Scientist: An arginine on the target, the Panacea domain-containing protein from Staphylococcus, both leans on a phenylalanine of our three-helix minibinder and hydrogen-bonds to its backbone.

The target is: MIGLERHILSIATKINKPITNLQLQKIWYFTLGYLVRNNYNELAENEFDDSNLEAWLYGPVVPTFYSKYKQYKSMPIQDEGENIAEFDNEDINNFIEKLININPFILVDLSHEHKLWKENKDEIESFGYKPSYKFSDIEEAFDVRTA

The starting binder is: SEDEDEDELDEDELMPEWWKQEEEAWNKENPPTEEEIEKALKELAELFGLSDSIVEVVLKRYLGR

The predicted pose of the binder on its target:
Amino acid sequence: MIGLERHILSIATKINKPITNLQLQKIWYFTLGYLVRNNYNELAENEFDDSNLEAWLYGPVVPTFYSKYKQYKSMPIQDEGENIAEFDNEDINNFIEKLININPFILVDLSHEHKLWKENKDEIESFGYKPSYKFSDIEEAFDVRTA
Amino acid sequence: SEDEDEDELDEDELMPEWWKQEEEAWNKENPPTEEEIEKALKELAELFGLSDSIVEVVLKRYLGR
């Protein structure tokens, strides 16, 4: 991981719209999707590496981010973040800003249609199973150029 | 991290309740209309290249809540 979590929080601070733990998780995941679709594949893979991304009831979660911010429960995170040079691009920043303003439960519902979550839906919902994503799962979910 | 999940059983058991409460609060502050949801999903579909079938499935699920 390079620091996209910190960068997202810095954008939330910049626009004065603090975000919750849930919002952070969805924005991080869908920002990786944006990167894969827009020729930032190496950056996306480097951010994904060592994240241990898992499929939870409410969609994709990075467990270390969950643990770091769970003290806030459902309230906005009180952390100003950090500008991360690798992600400080006008297109990436504008995309993140758009996601901050979107109902995060729409993002949850979209993530539930991605293969990893959808294939494991019953076990996730009934038994709290938390399967791990691979980077190829991100590529499949967001890269519609391949048949 | 599974050991952390066991050590934090009460908090992990409460996670669905926290995020359910967040969902309820969001819907109370911004009660969705079908038109607004369709517009948001179309914008997201264009950004991510989502198929019309995914958009339709999500729309049906959302309205069925």

Colleague: Every structure and binding verdict here comes from computation, not experiment. Each step is compared with the incumbent, the best design so far. Substitutions are in the binder; residues written like Arg37 are the target's unless marked otherwise.

Scientist: What about lysine 20 to valine in helix 1, with valine 58 to histidine in helix 3?

Colleague: The predicted effect is negative. The valine rested on Asp109 and Leu110, and the lysine grazed Tyr58. No reliable pose emerges afterwards, so the cause is unclear.

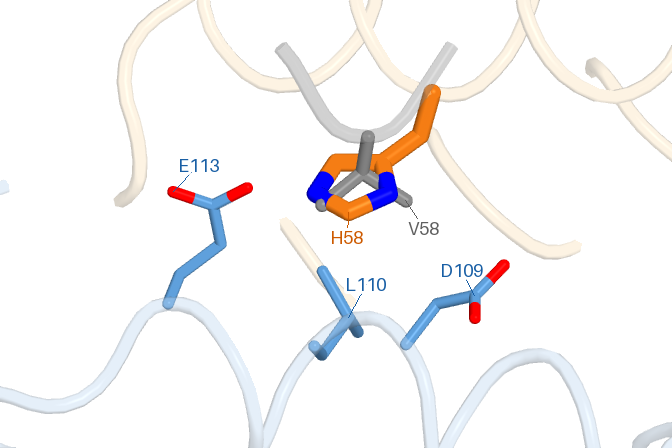
Valine 58 to histidine near Asp109, Leu110 and Glu113, with old side chain gray, new orange and target residues blue. These views use one predicted model apiece and draw its polar contacts as dashes; only those that persist from model to model count as bonds in the text.

Scientist: Tryptophan 18 to glutamine in helix 1, with valine 58 to tyrosine?

Colleague: The pair is predicted to be tolerated, and the incumbent stays. Glutamine still meets Lys73, while tyrosine finds no lasting contact, suggesting neither original side chain is essential.

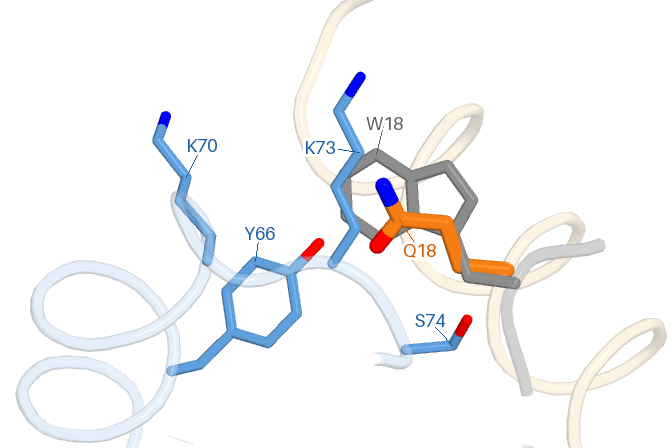
Tryptophan 18 to glutamine near Lys70, Lys73 and Ser74.

Scientist: Lysine 20 to methionine, with leucine 50 to glutamine in the loop after helix 2?

Colleague: Computed binding holds level, so neither is kept. Methionine only grazes Tyr58, as lysine did. Glutamine gives up leucine's contact with Leu110, which seems dispensable.

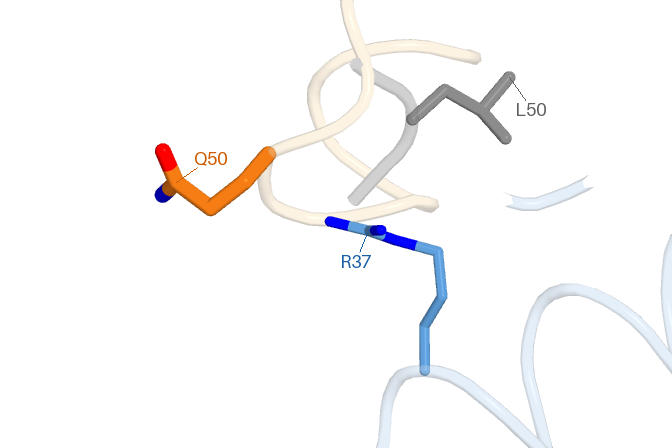
Leucine 50 to glutamine near Arg37, with the old binder superposed on the new pose.

Scientist: Methionine 15 to alanine in helix 1, and tyrosine 62 to phenylalanine in helix 3?

Colleague: This comes out ahead in the prediction and becomes the incumbent. Alanine still touches Trp56 and Tyr66. Tyrosine met only Ile106; phenylalanine adds Phe105 and Asp109. Shedding the hydroxyl may suit that largely greasy patch, though either substitution could be responsible.

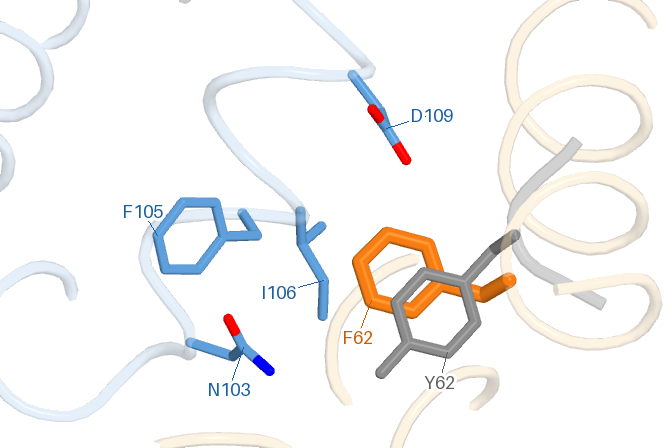
Tyrosine 62 to phenylalanine near Phe105, Ile106 and Asp109.

Scientist: Glutamate 11 to aspartate and tryptophan 26 to methionine in helix 1, plus leucine 44 to valine in helix 2?

Colleague: Computed binding goes down. Aspartate preserves the salt bridge to Lys70, but methionine loses Asn103 and Pro104, and valine no longer reaches Leu107. Thinner hydrophobic packing is a plausible cause.

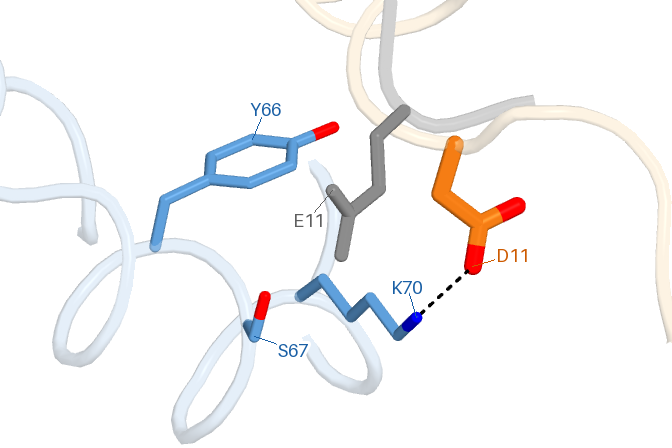
Glutamate 11 to aspartate near Tyr66 and Lys70.

Scientist: Isoleucine 54 to threonine, in helix 3?

Colleague: It is predicted to be advantageous and is kept. Isoleucine lay against Glu113; threonine merely brushes Leu110. Removing a greasy group from beside a charge might help, but no new contact explains the gain.

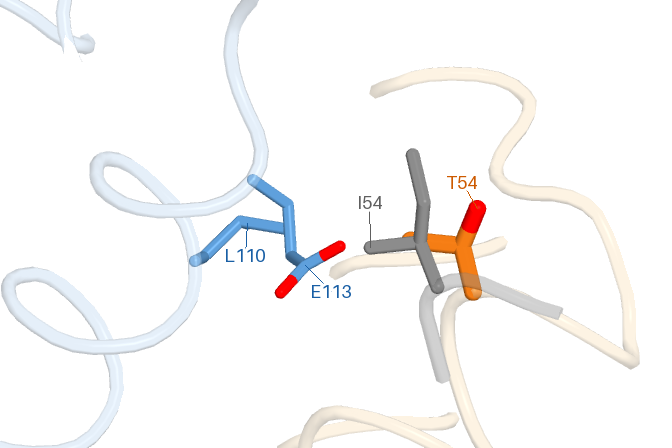
Isoleucine 54 to threonine near Leu110 and Glu113.

Scientist: Glutamate 34 to lysine in helix 2, with phenylalanine 62 to tyrosine?

Colleague: The design falls behind in the prediction. Position 34 has no stable contact either way. Tyrosine adds hydrogen bonds to the backbone of Phe105 and Ile106, yet binder Arg65 loses its salt bridge to Asp109. Extra hydrogen bonds need not pay, although the charge reversal could also be at fault.

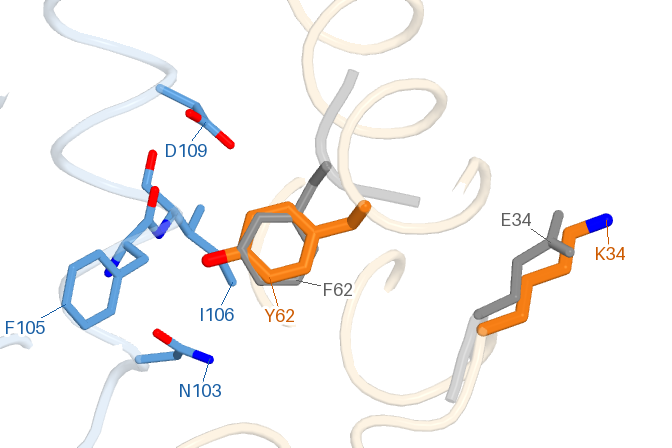
Phenylalanine 62 to tyrosine, made with glutamate 34 to lysine, near Phe105, Ile106 and Asp109.

Scientist: Phenylalanine 48 to lysine in helix 2, and phenylalanine 62 to arginine?

Colleague: Together they are predicted to be damaging. The ring at 48 nestled among Phe30, Gly33, Tyr34, Arg37, Phe95 and Phe142. Lysine retains only Phe142 and bonds to Ala141's backbone. Vacating that aromatic pocket probably outweighs the new arginine's salt bridge to Asp109.

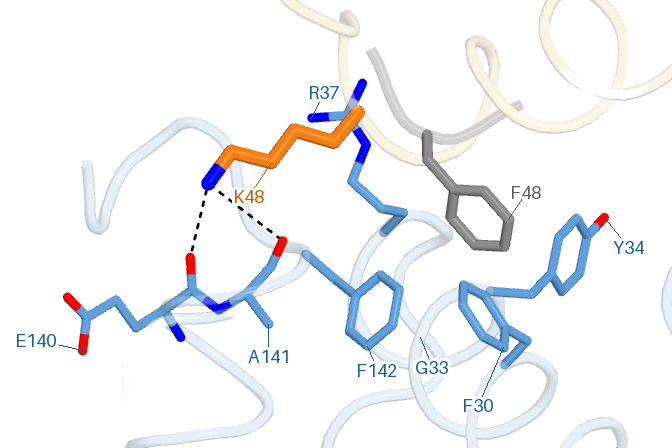
Phenylalanine 48 to lysine near Phe30, Tyr34, Arg37 and Phe142.

Scientist: Isoleucine 37 to valine, in helix 2?

Colleague: The predicted effect is positive, giving a new incumbent. Both side chains rest on Ile106, so the contacts don't show why one carbon fewer helps.

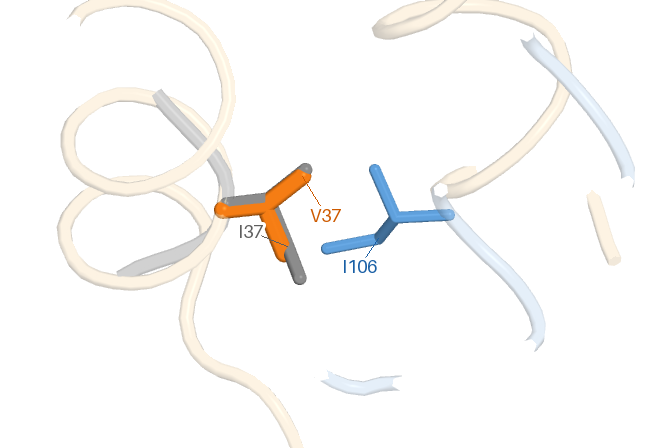
Isoleucine 37 to valine beside Ile106.

Scientist: Tryptophan 26 to tyrosine, with alanine 40 to glutamine in helix 2?

Colleague: Computed binding goes up, and both carry forward. Tyrosine holds Asn103 and Pro104, though not Phe105 in this model. Alanine hardly reached Ile106, whereas glutamine lies against it and Ile102, hydrogen-bonding to the backbone of Asn101 and Asn103. Binder Asn27 also bonds to Asn103. This polar network may supply the gain, but neither substitution is tested alone.

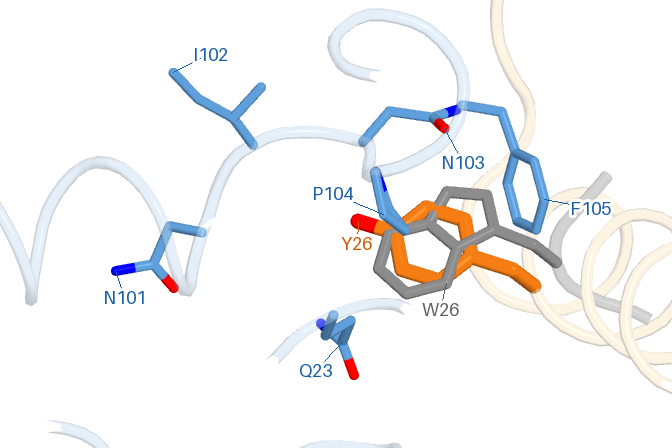
Tryptophan 26 to tyrosine near Asn103, Pro104 and Phe105.

Scientist: Proline 16 to isoleucine and glutamate 22 to aspartate in helix 1, plus arginine 61 to alanine in helix 3?

Colleague: The trio comes out ahead in the prediction and is adopted. Isoleucine takes over proline's contact with Leu57. Aspartate keeps the Thr20 hydrogen bond while leaving Leu22, and alanine largely withdraws from Asp109. Binder Asp12 gains a salt bridge to Lys130. The credit cannot be divided.

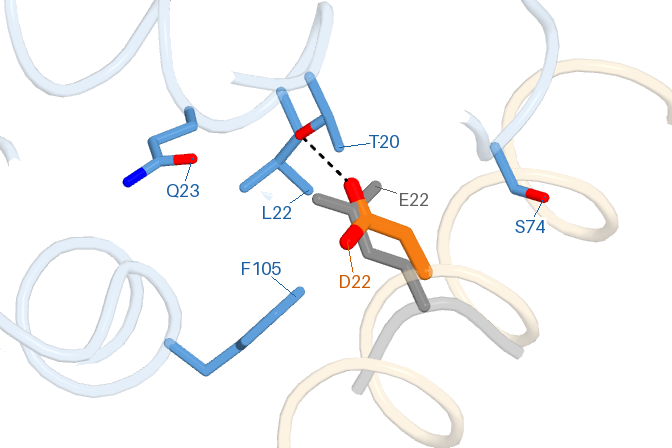
Glutamate 22 to aspartate near Thr20, Leu22, Ser74 and Phe105.

Scientist: Tryptophan 19 to phenylalanine and glutamate 23 to tryptophan, both in helix 1?

Colleague: Here the predicted effect is negative. The smaller ring at 19 keeps Leu22, Tyr58 and Tyr66 but loses Asn21, Trp56 and Val61, probably underfilling its pocket. Position 23 gains bulk yet still touches only Phe105.

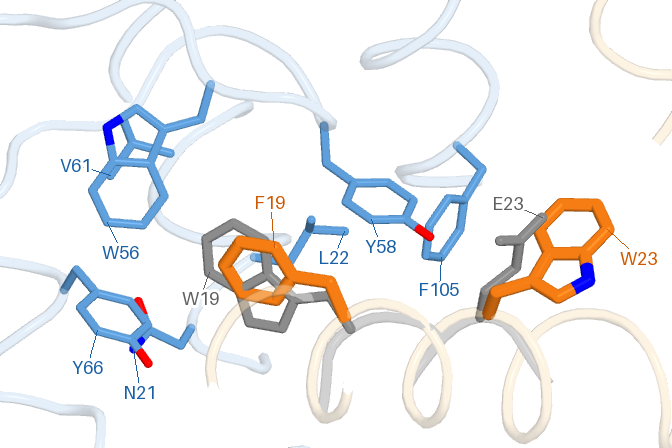
Tryptophan 19 to phenylalanine and glutamate 23 to tryptophan, near Trp56, Tyr58, Val61 and Phe105.

Scientist: Glutamate 11 to aspartate, aspartate 22 to glutamate and phenylalanine 62 to valine?

Colleague: They finish about even in the prediction, so the incumbent stands. The exchanged acids preserve the links to Lys70 and Thr20. Valine loses Asn103 and Phe105 but holds Ile106, suggesting a ring is optional there.

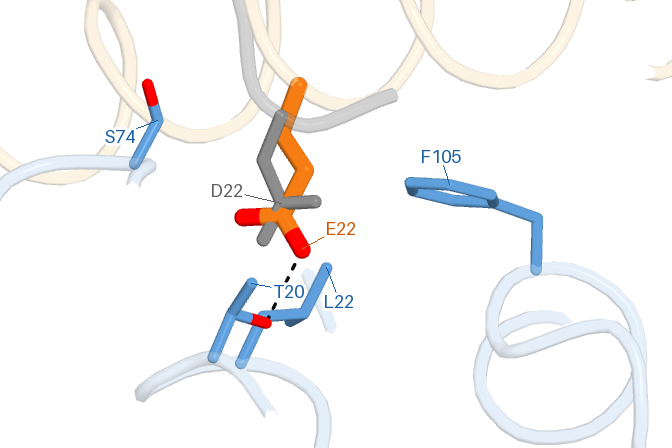
Aspartate 22 to glutamate near Thr20, Leu22 and Phe105.

Scientist: Arginine 65 to glutamate, at the binder's tail?

Colleague: It is predicted to be tolerated, without being kept. The salt bridge to Asp109 disappears and nothing replaces it, so that pairing apparently contributes little.

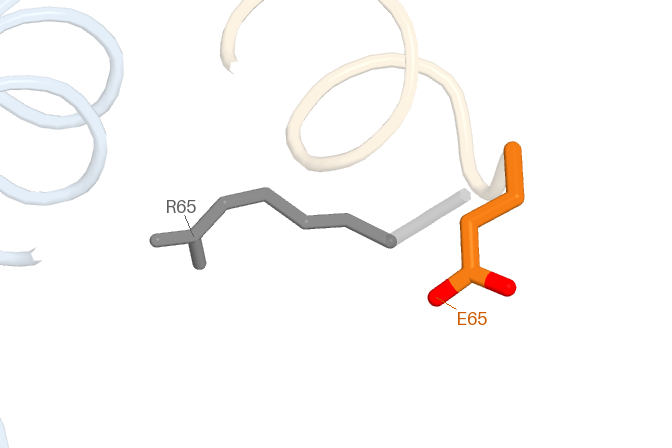
Arginine 65 to glutamate, with the old binder superposed and no target residue close enough to draw.

Scientist: Leucine 14 to threonine, in helix 1?

Colleague: Computed binding drops. Either residue only skims Tyr66, but binder Asn27 loses its bond to Asn103. Threonine favors helices less than leucine, so the cost may be indirect.

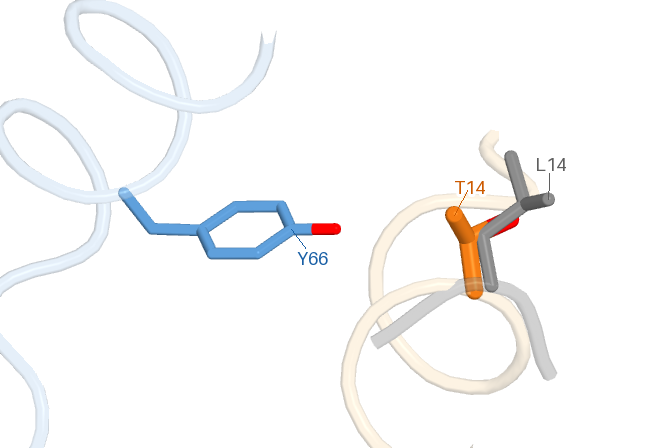
Leucine 14 to threonine near Tyr66.

Scientist: Glutamate 6 to asparagine in the opening loop, glutamate 23 to arginine and phenylalanine 48 to aspartate?

Colleague: That combination is predicted to be damaging. Position 6 stays unengaged, and 23 stays on Phe105. Aspartate keeps the backbone bond to Arg37 and touches Phe142 but abandons the remaining pocket. As with lysine, a charge seems a poor replacement for the ring.

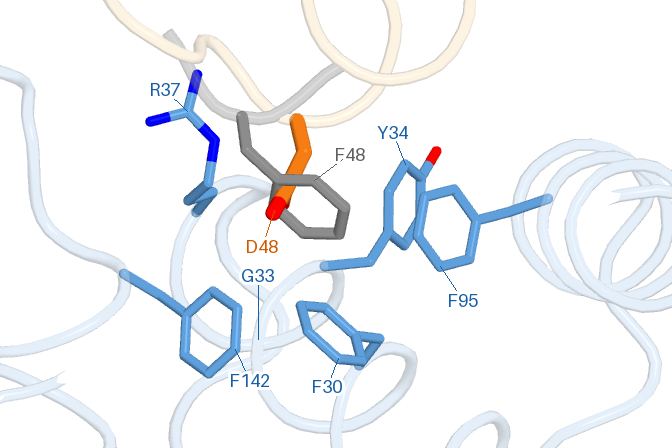
Phenylalanine 48 to aspartate near Phe30, Arg37, Phe95 and Phe142.

Scientist: Leucine 14 to threonine, with glutamate 23 to tyrosine?

Colleague: The pair comes out behind in the prediction. Threonine again skims Tyr66, tyrosine meets Phe105 as glutamate did, and binder Asp22 loses Thr20. Since the threonine is unfavorable alone, tyrosine's share is uncertain.

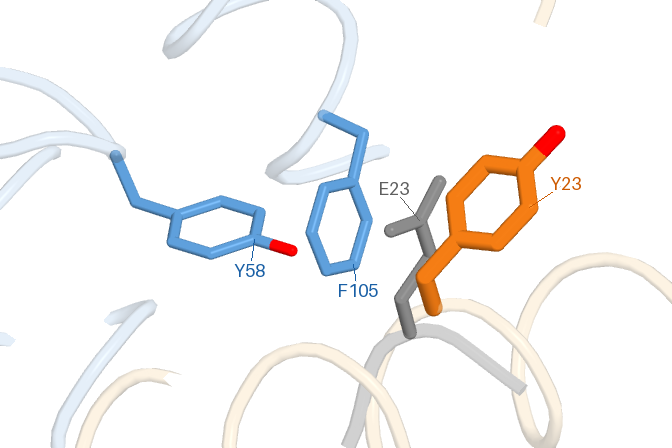
Glutamate 23 to tyrosine near Tyr58 and Phe105.

Scientist: Aspartate 22 to leucine?

Colleague: Computed binding goes down. Leucine touches Thr20, Leu22 and Phe105, but loses Ser74 and cannot make the Thr20 hydrogen bond. Both acids make it, suggesting this position needs a hydrogen-bond acceptor.

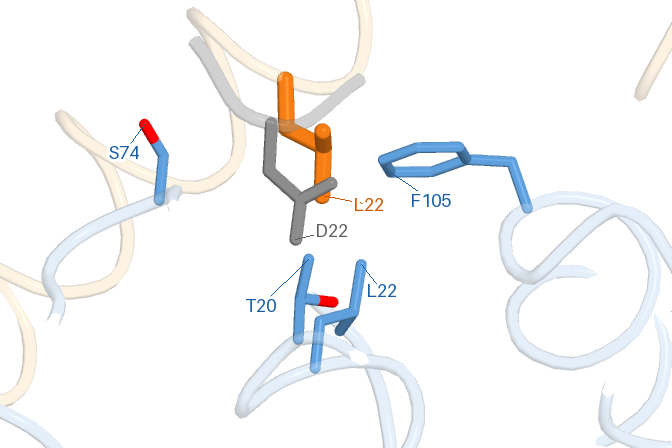
Aspartate 22 to leucine near Thr20, Leu22, Ser74 and Phe105.

Scientist: Which design is best overall?

Colleague: The incumbent, predicted to bind far better than the start, with a confidently modelled interface. It carries binder residues Ala15, Ile16, Asp22, Tyr26, Val37, Gln40, Thr54, Ala61 and Phe62.

Its sequence is: SEDEDEDELDEDELAIEWWKQDEEAYNKENPPTEEEVEKQLKELAELFGLSDSTVEVVLKAFLGR

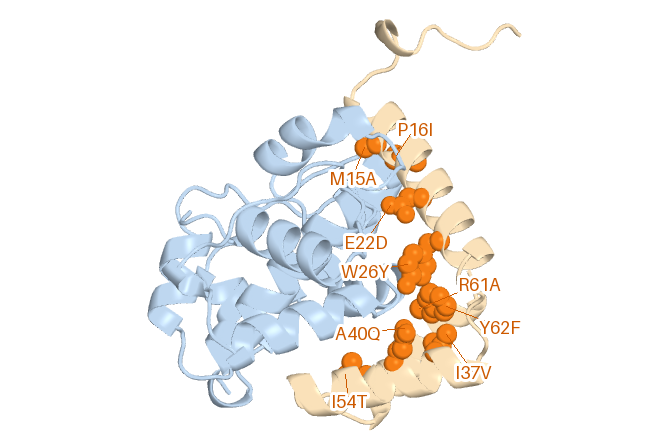
The final complex, with target pale blue, binder pale orange and side chains differing from the start as orange spheres.

Scientist: What does this target want from a binder?

Colleague: The predictions favor two aromatic anchors: binder Trp19 among Trp56, Tyr58, Val61 and Tyr66, and binder Phe48 among Phe30, Tyr34, Phe95 and Phe142. Between them, they favor a ring at binder position 26 over Pro104, leucine at 44 against Ile102 and Leu107, and valine at 37 and a nonpolar residue at 62 on Ile106.

The preferred polar residues are an acid at 22 for Thr20, glutamine at 40 for the backbone of Asn101 and Asn103, and threonine at 54. Positions 50 and 65 appear permissive. The predictions argue against threonine at 14 and leucine at 22 and, less directly because other substitutions accompany them, against a charge at 48, a bulky residue at 23 or smaller side chains at 19 and 44.